# Side-chain requirements of a minibinder against a Terrabacteria transcriptional regulator

## The starting interface

The starting design was a 68-residue minibinder that laid three helices against a largely helical surface of a transcriptional regulator from the Terrabacteria group.

Target sequence, possibly one domain of the protein: MAWKFDNNIPIYIQISNTIKLQIVTNQLKSGDKLPTVRDLAEIAGVNPNTVQRALSDLETEGFVYSVRTTGRFVTDNQELITQTRLHLAQKELENFVNNMLDLGFKHDDLTGQLDDYLKGVTYE

Starting binder sequence: QTYFERLTFSENPRENIDNFLDRVLRLGRQAAEAGKVTEEEQRRFRRAYGRLYAAFALYLRDLDAEQQ

This is the structural model for those sequences.
Amino acid sequence: MAWKFDNNIPIYIQISNTIKLQIVTNQLKSGDKLPTVRDLAEIAGVNPNTVQRALSDLETEGFVYSVRTTGRFVTDNQELITQTRLHLAQKELENFVNNMLDLGFKHDDLTGQLDDYLKGVTYE
Amino acid sequence: QTYFERLTFSENPRENIDNFLDRVLRLGRQAAEAGKVTEEEQRRFRRAYGRLYAAFALYLRDLDAEQQ
Repeated sequence: MAWKFDNNIPIYIQISNTIKLQIVTNQLKSGDKLPTVRDLAEIAGVNPNTVQRALSDLETEGFVYSVRTTGRFVTDNQELITQTRLHLAQKELENFVNNMLDLGFKHDDLTGQLDDYLKGVTYE
Repeated sequence: QTYFERLTFSENPRENIDNFLDRVLRLGRQAAEAGKVTEEEQRRFRRAYGRLYAAFALYLRDLDAEQQ
């Protein structure tokens, strides 16, 4: 898989976020052994030190754990994975509202429509 | 209480989320059919909607897993 990077975001952050997304979508399952630093660097087309930093950040955040001399593995912490999915949904709702404002929806009109929808009111 | 919390902590979160996503899609289609948005704006809407839908789909999977 060829990875593409946004020039405005540090590469190691993008690598970390890509792996995090693979974990929360079950593309990488709890207990799975991650590819090695060298393997990931080859797959992503980046310096191994950049991958090492990304994996270190994932370990600090709790998404990956190390087993001495064996390698790195996807966390078994289901609460963390579930909370991450919840935060992703919340973030994407916020992003959606901002995109709707850019398309010319007034903030009040959009928020009013969302609120009325939650109350079951239909506008014609 | 946030709009997200209203959708997810309601009595029927799956139905509410599905209805919300359907209403949002209809709003975007209505704007496009009225000719009020450019092709680029339509693409931005579709991209934003797709990301929103995917994120809620992940959350709904967690709700199903909790019931197993």

All structures and effects on binding were computed rather than measured, and they may be mistaken.

At the centre, binder Phe20, Val24, Phe45 and Leu52 covered a hydrophobic patch that included target Leu93, Phe96 and Met100. From helix 1, binder Phe4 lay against target Leu86, Ala89 and Gln90. Around this core, binder Arg6, Arg44, Arg51 and Asp62 formed salt bridges with target Asp115, Asp102, Glu92 and Arg85, respectively. Each mutant of the binder was made from the running best, initially the starting design, and compared with it.

## The charged rim and the hydrophobic face

The substitution p.Arg6Lys left predicted binding essentially unchanged and was not retained. In helix 1, the arginine had paired with target Asp115 and rested against Leu118. The lysine instead lay against target Gly120 and hydrogen-bonded to its backbone, while binder Tyr3 moved from target Leu114 to Leu118. The new contacts may have offset the lost salt bridge.

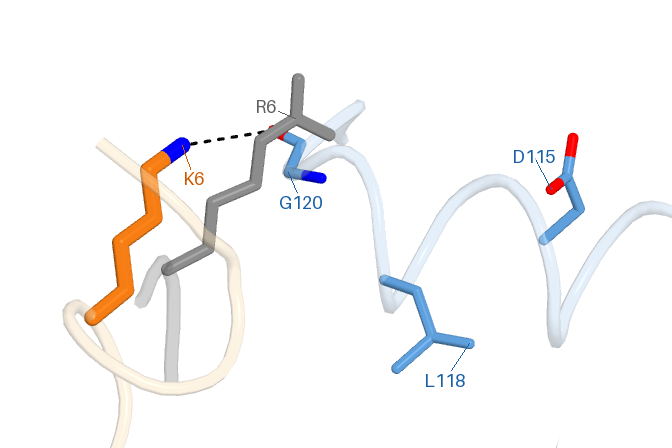
The p.Arg6Lys site, with the old side chain in gray, the new one in orange and target Asp115, Leu118 and Gly120 in blue. The close-ups each come from a single predicted structure, whose polar contacts are dashed; the description keeps to bonds found in a majority of the models.

The mutant p.Leu27Gln/p.Glu41Ile/p.Arg51Tyr underperformed the starting design in silico. Binder Leu27 had contacted target Gln113, binder Glu41 target Leu103, and binder Arg51 target Glu92. The mutant could not be placed reliably, so its contacts were unknown. Tyrosine cannot reproduce the salt bridge to Glu92, a plausible cost, although the three substitutions were not separated.

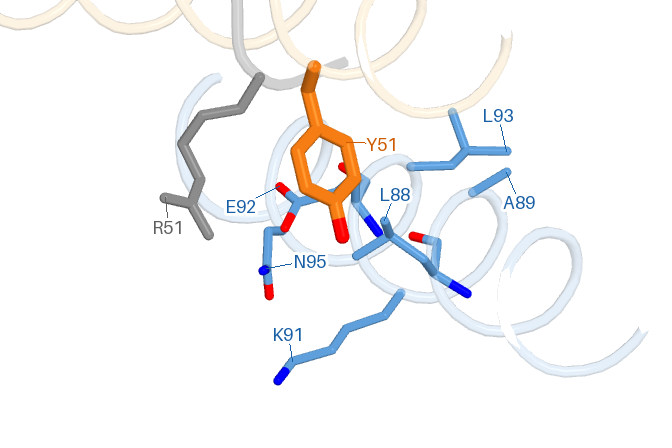
The p.Arg51Tyr substitution, laid onto the earlier design's pose, near target Leu88, Lys91, Glu92 and Asn95.

With p.Phe4Glu/p.Ala48Lys/p.Leu52Ile, predicted affinity fell. Binder Phe4 had occupied the site around target Ala89, while in helix 3 Ala48 had faced target Phe96 and Asn99, and Leu52 had covered target Leu93 and Phe96. No dependable arrangement emerged for the mutant. Bringing two charges onto a largely nonpolar face was probably unfavorable, but the altered branching of isoleucine could also have mattered.

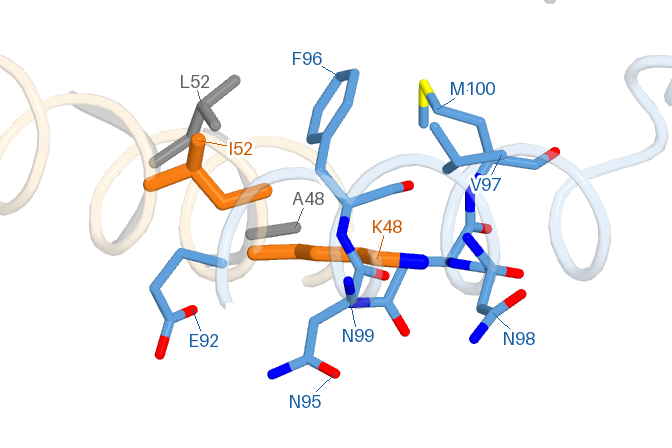
The p.Ala48Lys and p.Leu52Ile substitutions, superimposed on the earlier design's pose, beside target Glu92, Phe96 and Asn99.

## Helix 1 and the outer contacts of helices 2 and 3

On its own, p.Phe4Leu reduced predicted binding. The binder's phenyl ring had spanned target Leu86, Ala89 and Gln90, and with leucine the binding mode became uncertain. Because leucine is also nonpolar, hydrophobicity alone seemed insufficient here. This stretch of target helix may need the reach and flat surface of the ring.

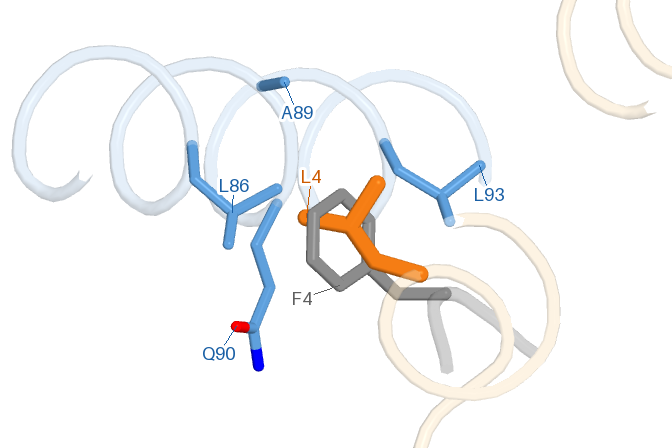
Binder p.Phe4Leu among target Leu86, Ala89, Gln90 and Leu93.

Predicted affinity fell with p.Leu58Arg/p.Tyr59His/p.Arg61Ile. Near the end of helix 3, Leu58 had rested on target Thr25 and Arg85, binder Tyr59 had covered target Leu86, and binder Arg61 had only grazed the surface. The modelled complex was too uncertain to give new contacts. An arginine beside target Arg85 could be repelled, and histidine offers less nonpolar surface than tyrosine, but neither effect was isolated.

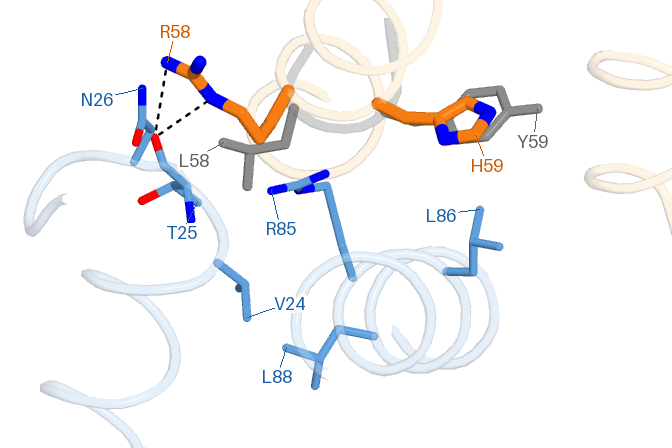
Binder p.Leu58Arg and p.Tyr59His with target Thr25, Arg85 and Leu86.

The mutant p.Tyr3Lys underperformed in silico. The tyrosine, near the start of helix 1, had leaned on Thr111 and Leu114 in a target loop, whereas the lysine mutant had no well-defined position on the target. A flexible, charged side chain was presumably a poor partner for this partly nonpolar surface.

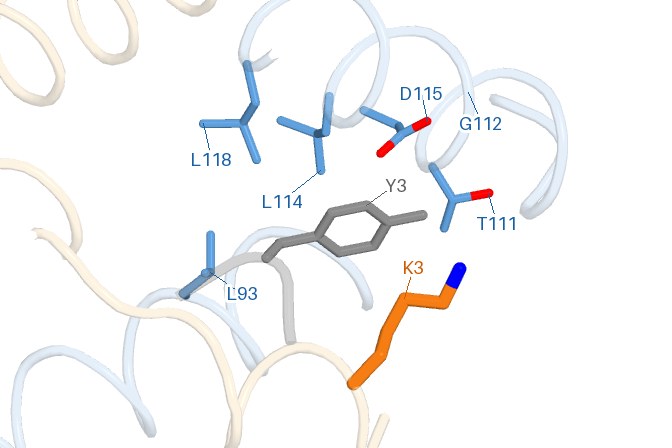
The p.Tyr3Lys substitution, overlaid on the earlier design's pose, with target Thr111, Leu114, Asp115 and Leu118.

For p.Asn16Phe, predicted binding was reduced, and the starting design remained the running best. Binder Asn16, in helix 2, had been linked to target Tyr117 by a backbone hydrogen bond. A bulky ring may have disturbed that close approach, although without a trustworthy model of the mutant complex the cause stayed open.

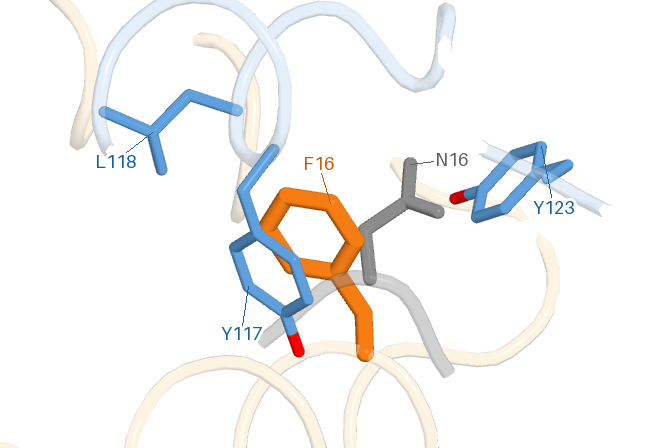
Binder p.Asn16Phe beside target Tyr117, Leu118 and Tyr123.

With p.Arg61Gln, predicted affinity rose sharply, and this mutant became the running best. The arginine had only brushed target Thr25 and Asn26, and the glutamine made no persistent contact. Farther away, binder Arg6 exchanged its salt bridge with target Asp115 for a hydrogen bond to the backbone of target Tyr117, which binder Asn16 and Asn19 no longer reached. Binder Tyr3 also gained target Leu118. These shifts did not readily explain so large a gain. Removing a positive charge from the end of helix 3 that faced target Arg85 was one possible contribution.

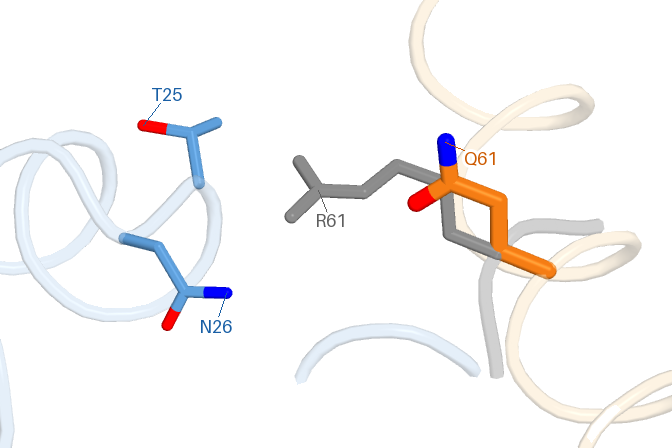
Binder p.Arg61Gln with target Thr25 and Asn26.

## Along the target helix from Thr82 to Asn99

Made on the Gln61 background, p.Leu52Ala greatly reduced predicted binding. Binder Leu52 had sat in the middle of the interface against target Glu92, Leu93 and Phe96, and the mutant could not be positioned with confidence. The methyl group of alanine probably left a gap over the hydrophobic patch that leucine had filled.

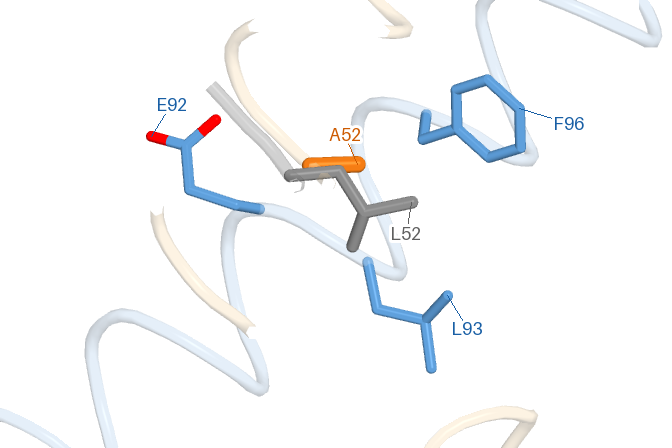
Binder p.Leu52Ala facing target Glu92, Leu93 and Phe96.

The mutant p.Asp62Glu underperformed the running best by a wide margin in silico. Like the aspartate, the glutamate touched target Thr82 and formed a salt bridge with Arg85, against which it now also packed. Elsewhere, binder Arg6 lost target Tyr117, and binder Leu27 lost target Asp109. The local contacts did not account for the result, though keeping the ion pair with a longer side chain might have displaced the binder slightly.

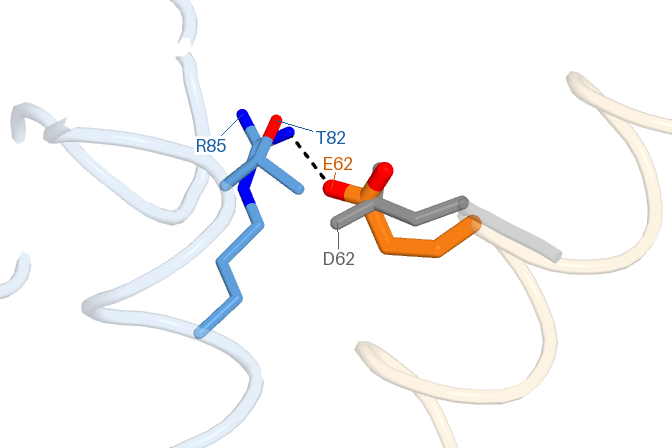
Binder p.Asp62Glu next to target Thr82 and Arg85.

Following p.Phe4Tyr, predicted affinity fell steeply. The phenylalanine had still been seated against target Leu86, Ala89 and Gln90, but no reliable complex was obtained with tyrosine. The added hydroxyl may have been crowded, or buried without a hydrogen-bonding partner. Together with the leucine result, this suggested a site closely matched to phenylalanine in both shape and polarity.

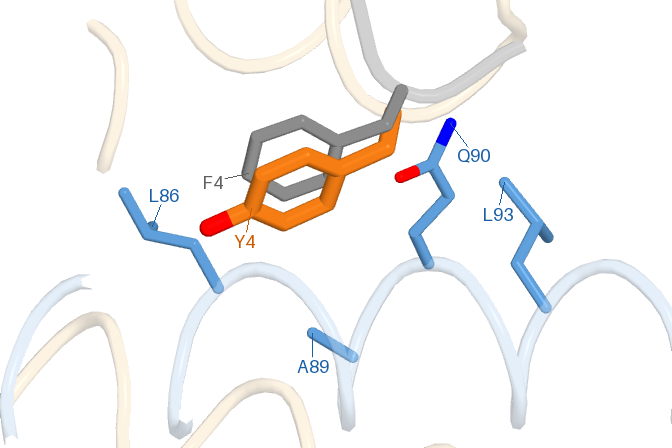
Binder p.Phe4Tyr among target Leu86, Ala89, Gln90 and Leu93.

The substitution p.Ala48Ser greatly improved predicted binding and was carried forward with Gln61. The alanine had made only packing contacts with target Phe96 and Asn99, whereas the serine hydrogen-bonded to Asn99. A small hydroxyl-bearing side chain plausibly suited this border of the hydrophobic patch, satisfying the amide with little added bulk. Distant changes may also have contributed: binder Tyr3 left target Leu118 and hydrogen-bonded to target His107, while binder Arg6 released target Tyr117.

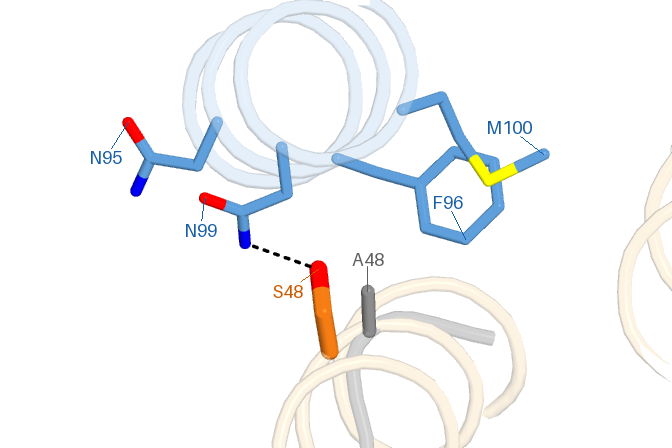
Binder p.Ala48Ser with target Asn95, Phe96, Asn99 and Met100.

## Around target Leu93 and Phe96

The mutant p.Val24Ile underperformed the new running best in silico. In helix 2, the valine had touched target Phe96, and the isoleucine kept that contact while also reaching target Gln113. Contacts were gained elsewhere too, but binder Leu7 lost target Leu93, and binder Arg51 no longer lay against target Glu92. The extra bulk may have wedged the binder away from the central target helix.

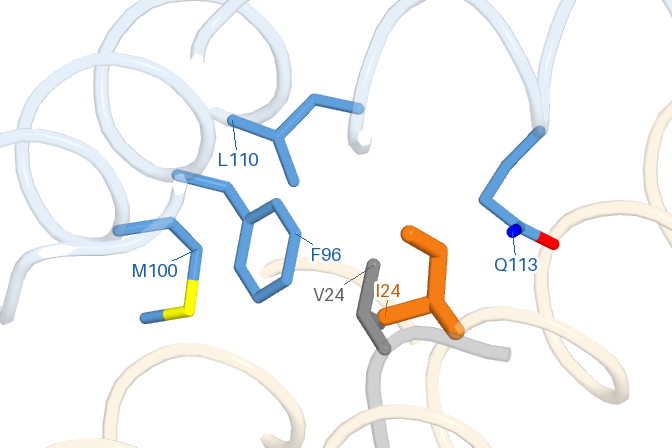
Binder p.Val24Ile near target Phe96, Met100, Leu110 and Gln113.

The combination p.Tyr3Leu/p.Val24Ala/p.Val37Leu outperformed the running best in silico and replaced it. Binder Tyr3 had contacted target Leu93, Val97, His107 and Thr111, of which the leucine kept only Leu93. Binder Ala24 still met target Phe96, and Leu37, in a binder loop, skimmed target Leu103 as the valine had. Binder Phe20 and Ala31 gained target Phe96 and Phe105, respectively, and binder Arg44 gained a backbone hydrogen bond with target Asn99, although binder Leu7 lost target Leu93. Smaller side chains may have let helix 2 settle closer, consistent with the isoleucine result, but no single substitution could be credited.

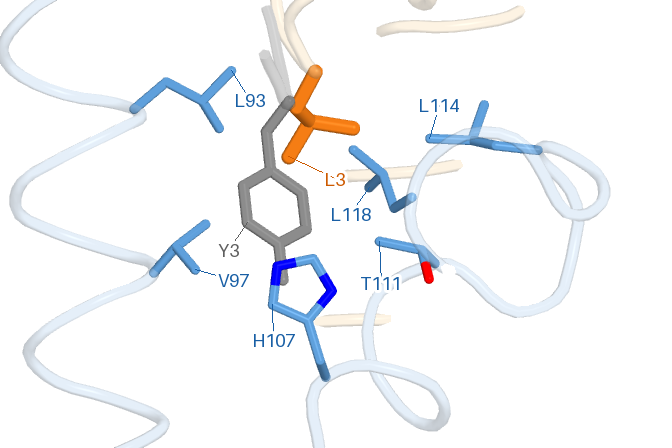
Binder p.Tyr3Leu with target Leu93, Val97, His107 and Thr111.

Predicted binding was severely reduced by p.Leu52Arg. The leucine had remained against target Glu92, Leu93 and Phe96, while the arginine mutant found no convincing fit. Although Glu92 offered a possible ionic partner, burying a long, charged side chain on the hydrophobic patch probably cost more than such a pair could repay. Like the alanine mutant, this pointed to a need for nonpolar bulk of about leucine's size.

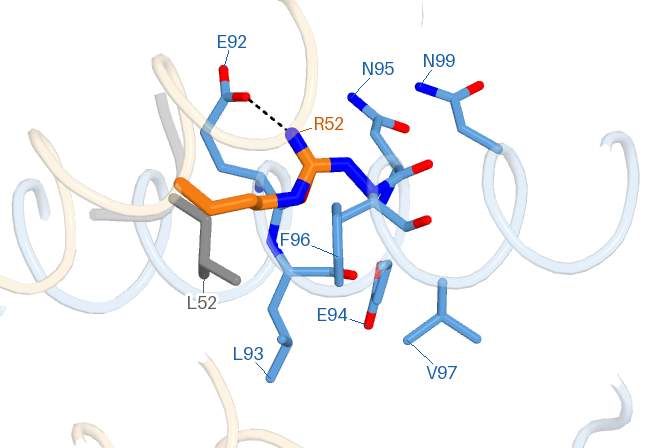
Binder p.Leu52Arg facing target Glu92, Leu93, Asn95 and Phe96.

With p.Phe45Leu, predicted affinity stayed about level, and the running best was kept. The leucine preserved the ring's contacts with target Phe96 and Met100 and added Leu103. Binder Arg23 and Leu37 also settled against target Leu110 and Leu103, respectively, but target Asn99 lost its backbone hydrogen bond with binder Arg44 and its packing with binder Ser48. Gains and losses apparently balanced, suggesting that this helix 3 position did not require an aromatic ring.

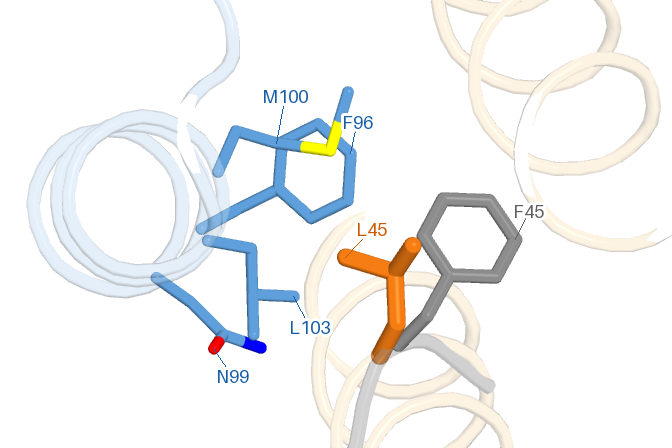
Binder p.Phe45Leu beside target Phe96, Asn99, Met100 and Leu103.

## The interface as a whole

The best design overall carried p.Tyr3Leu/p.Val24Ala/p.Val37Leu/p.Ala48Ser/p.Arg61Gln. It far outperformed the starting design in silico, and its interface was predicted with confidence.

Its sequence was: QTLFERLTFSENPRENIDNFLDRALRLGRQAAEAGKLTEEEQRRFRRSYGRLYAAFALYLQDLDAEQQ

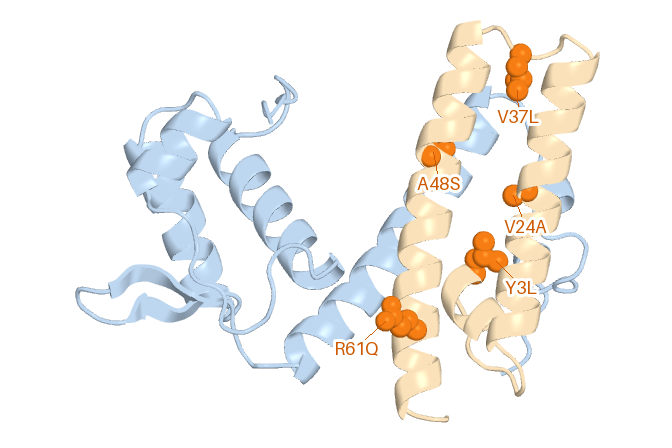
The whole final complex, with the target in pale blue, the binder in pale orange and the side chains that differ from the start as orange spheres.

The predictions favored a binder that covered target Leu93, Phe96 and Met100 with closely fitting nonpolar side chains, supplied chiefly by binder Phe20, Phe45 and Leu52. The clearest preferences were for leucine at binder position 52 and for phenylalanine at position 4, against target Leu86, Ala89 and Gln90. Binder position 45 accepted either residue. Alanine at position 24 and leucine at position 3 were favored only as part of a combination with Leu37.

At the margins, the predictions favored compact polar side chains on the binder: serine at position 48 to hydrogen-bond with target Asn99, and aspartate rather than glutamate at position 62 to pair with target Arg85. Neutral glutamine was preferred to arginine at position 61, while position 6 tolerated arginine or lysine. The changes to avoid, on these predictions, were shrinking or charging position 52, placing leucine or tyrosine at position 4, and introducing lysine at position 3, phenylalanine at position 16 or extra bulk at position 24.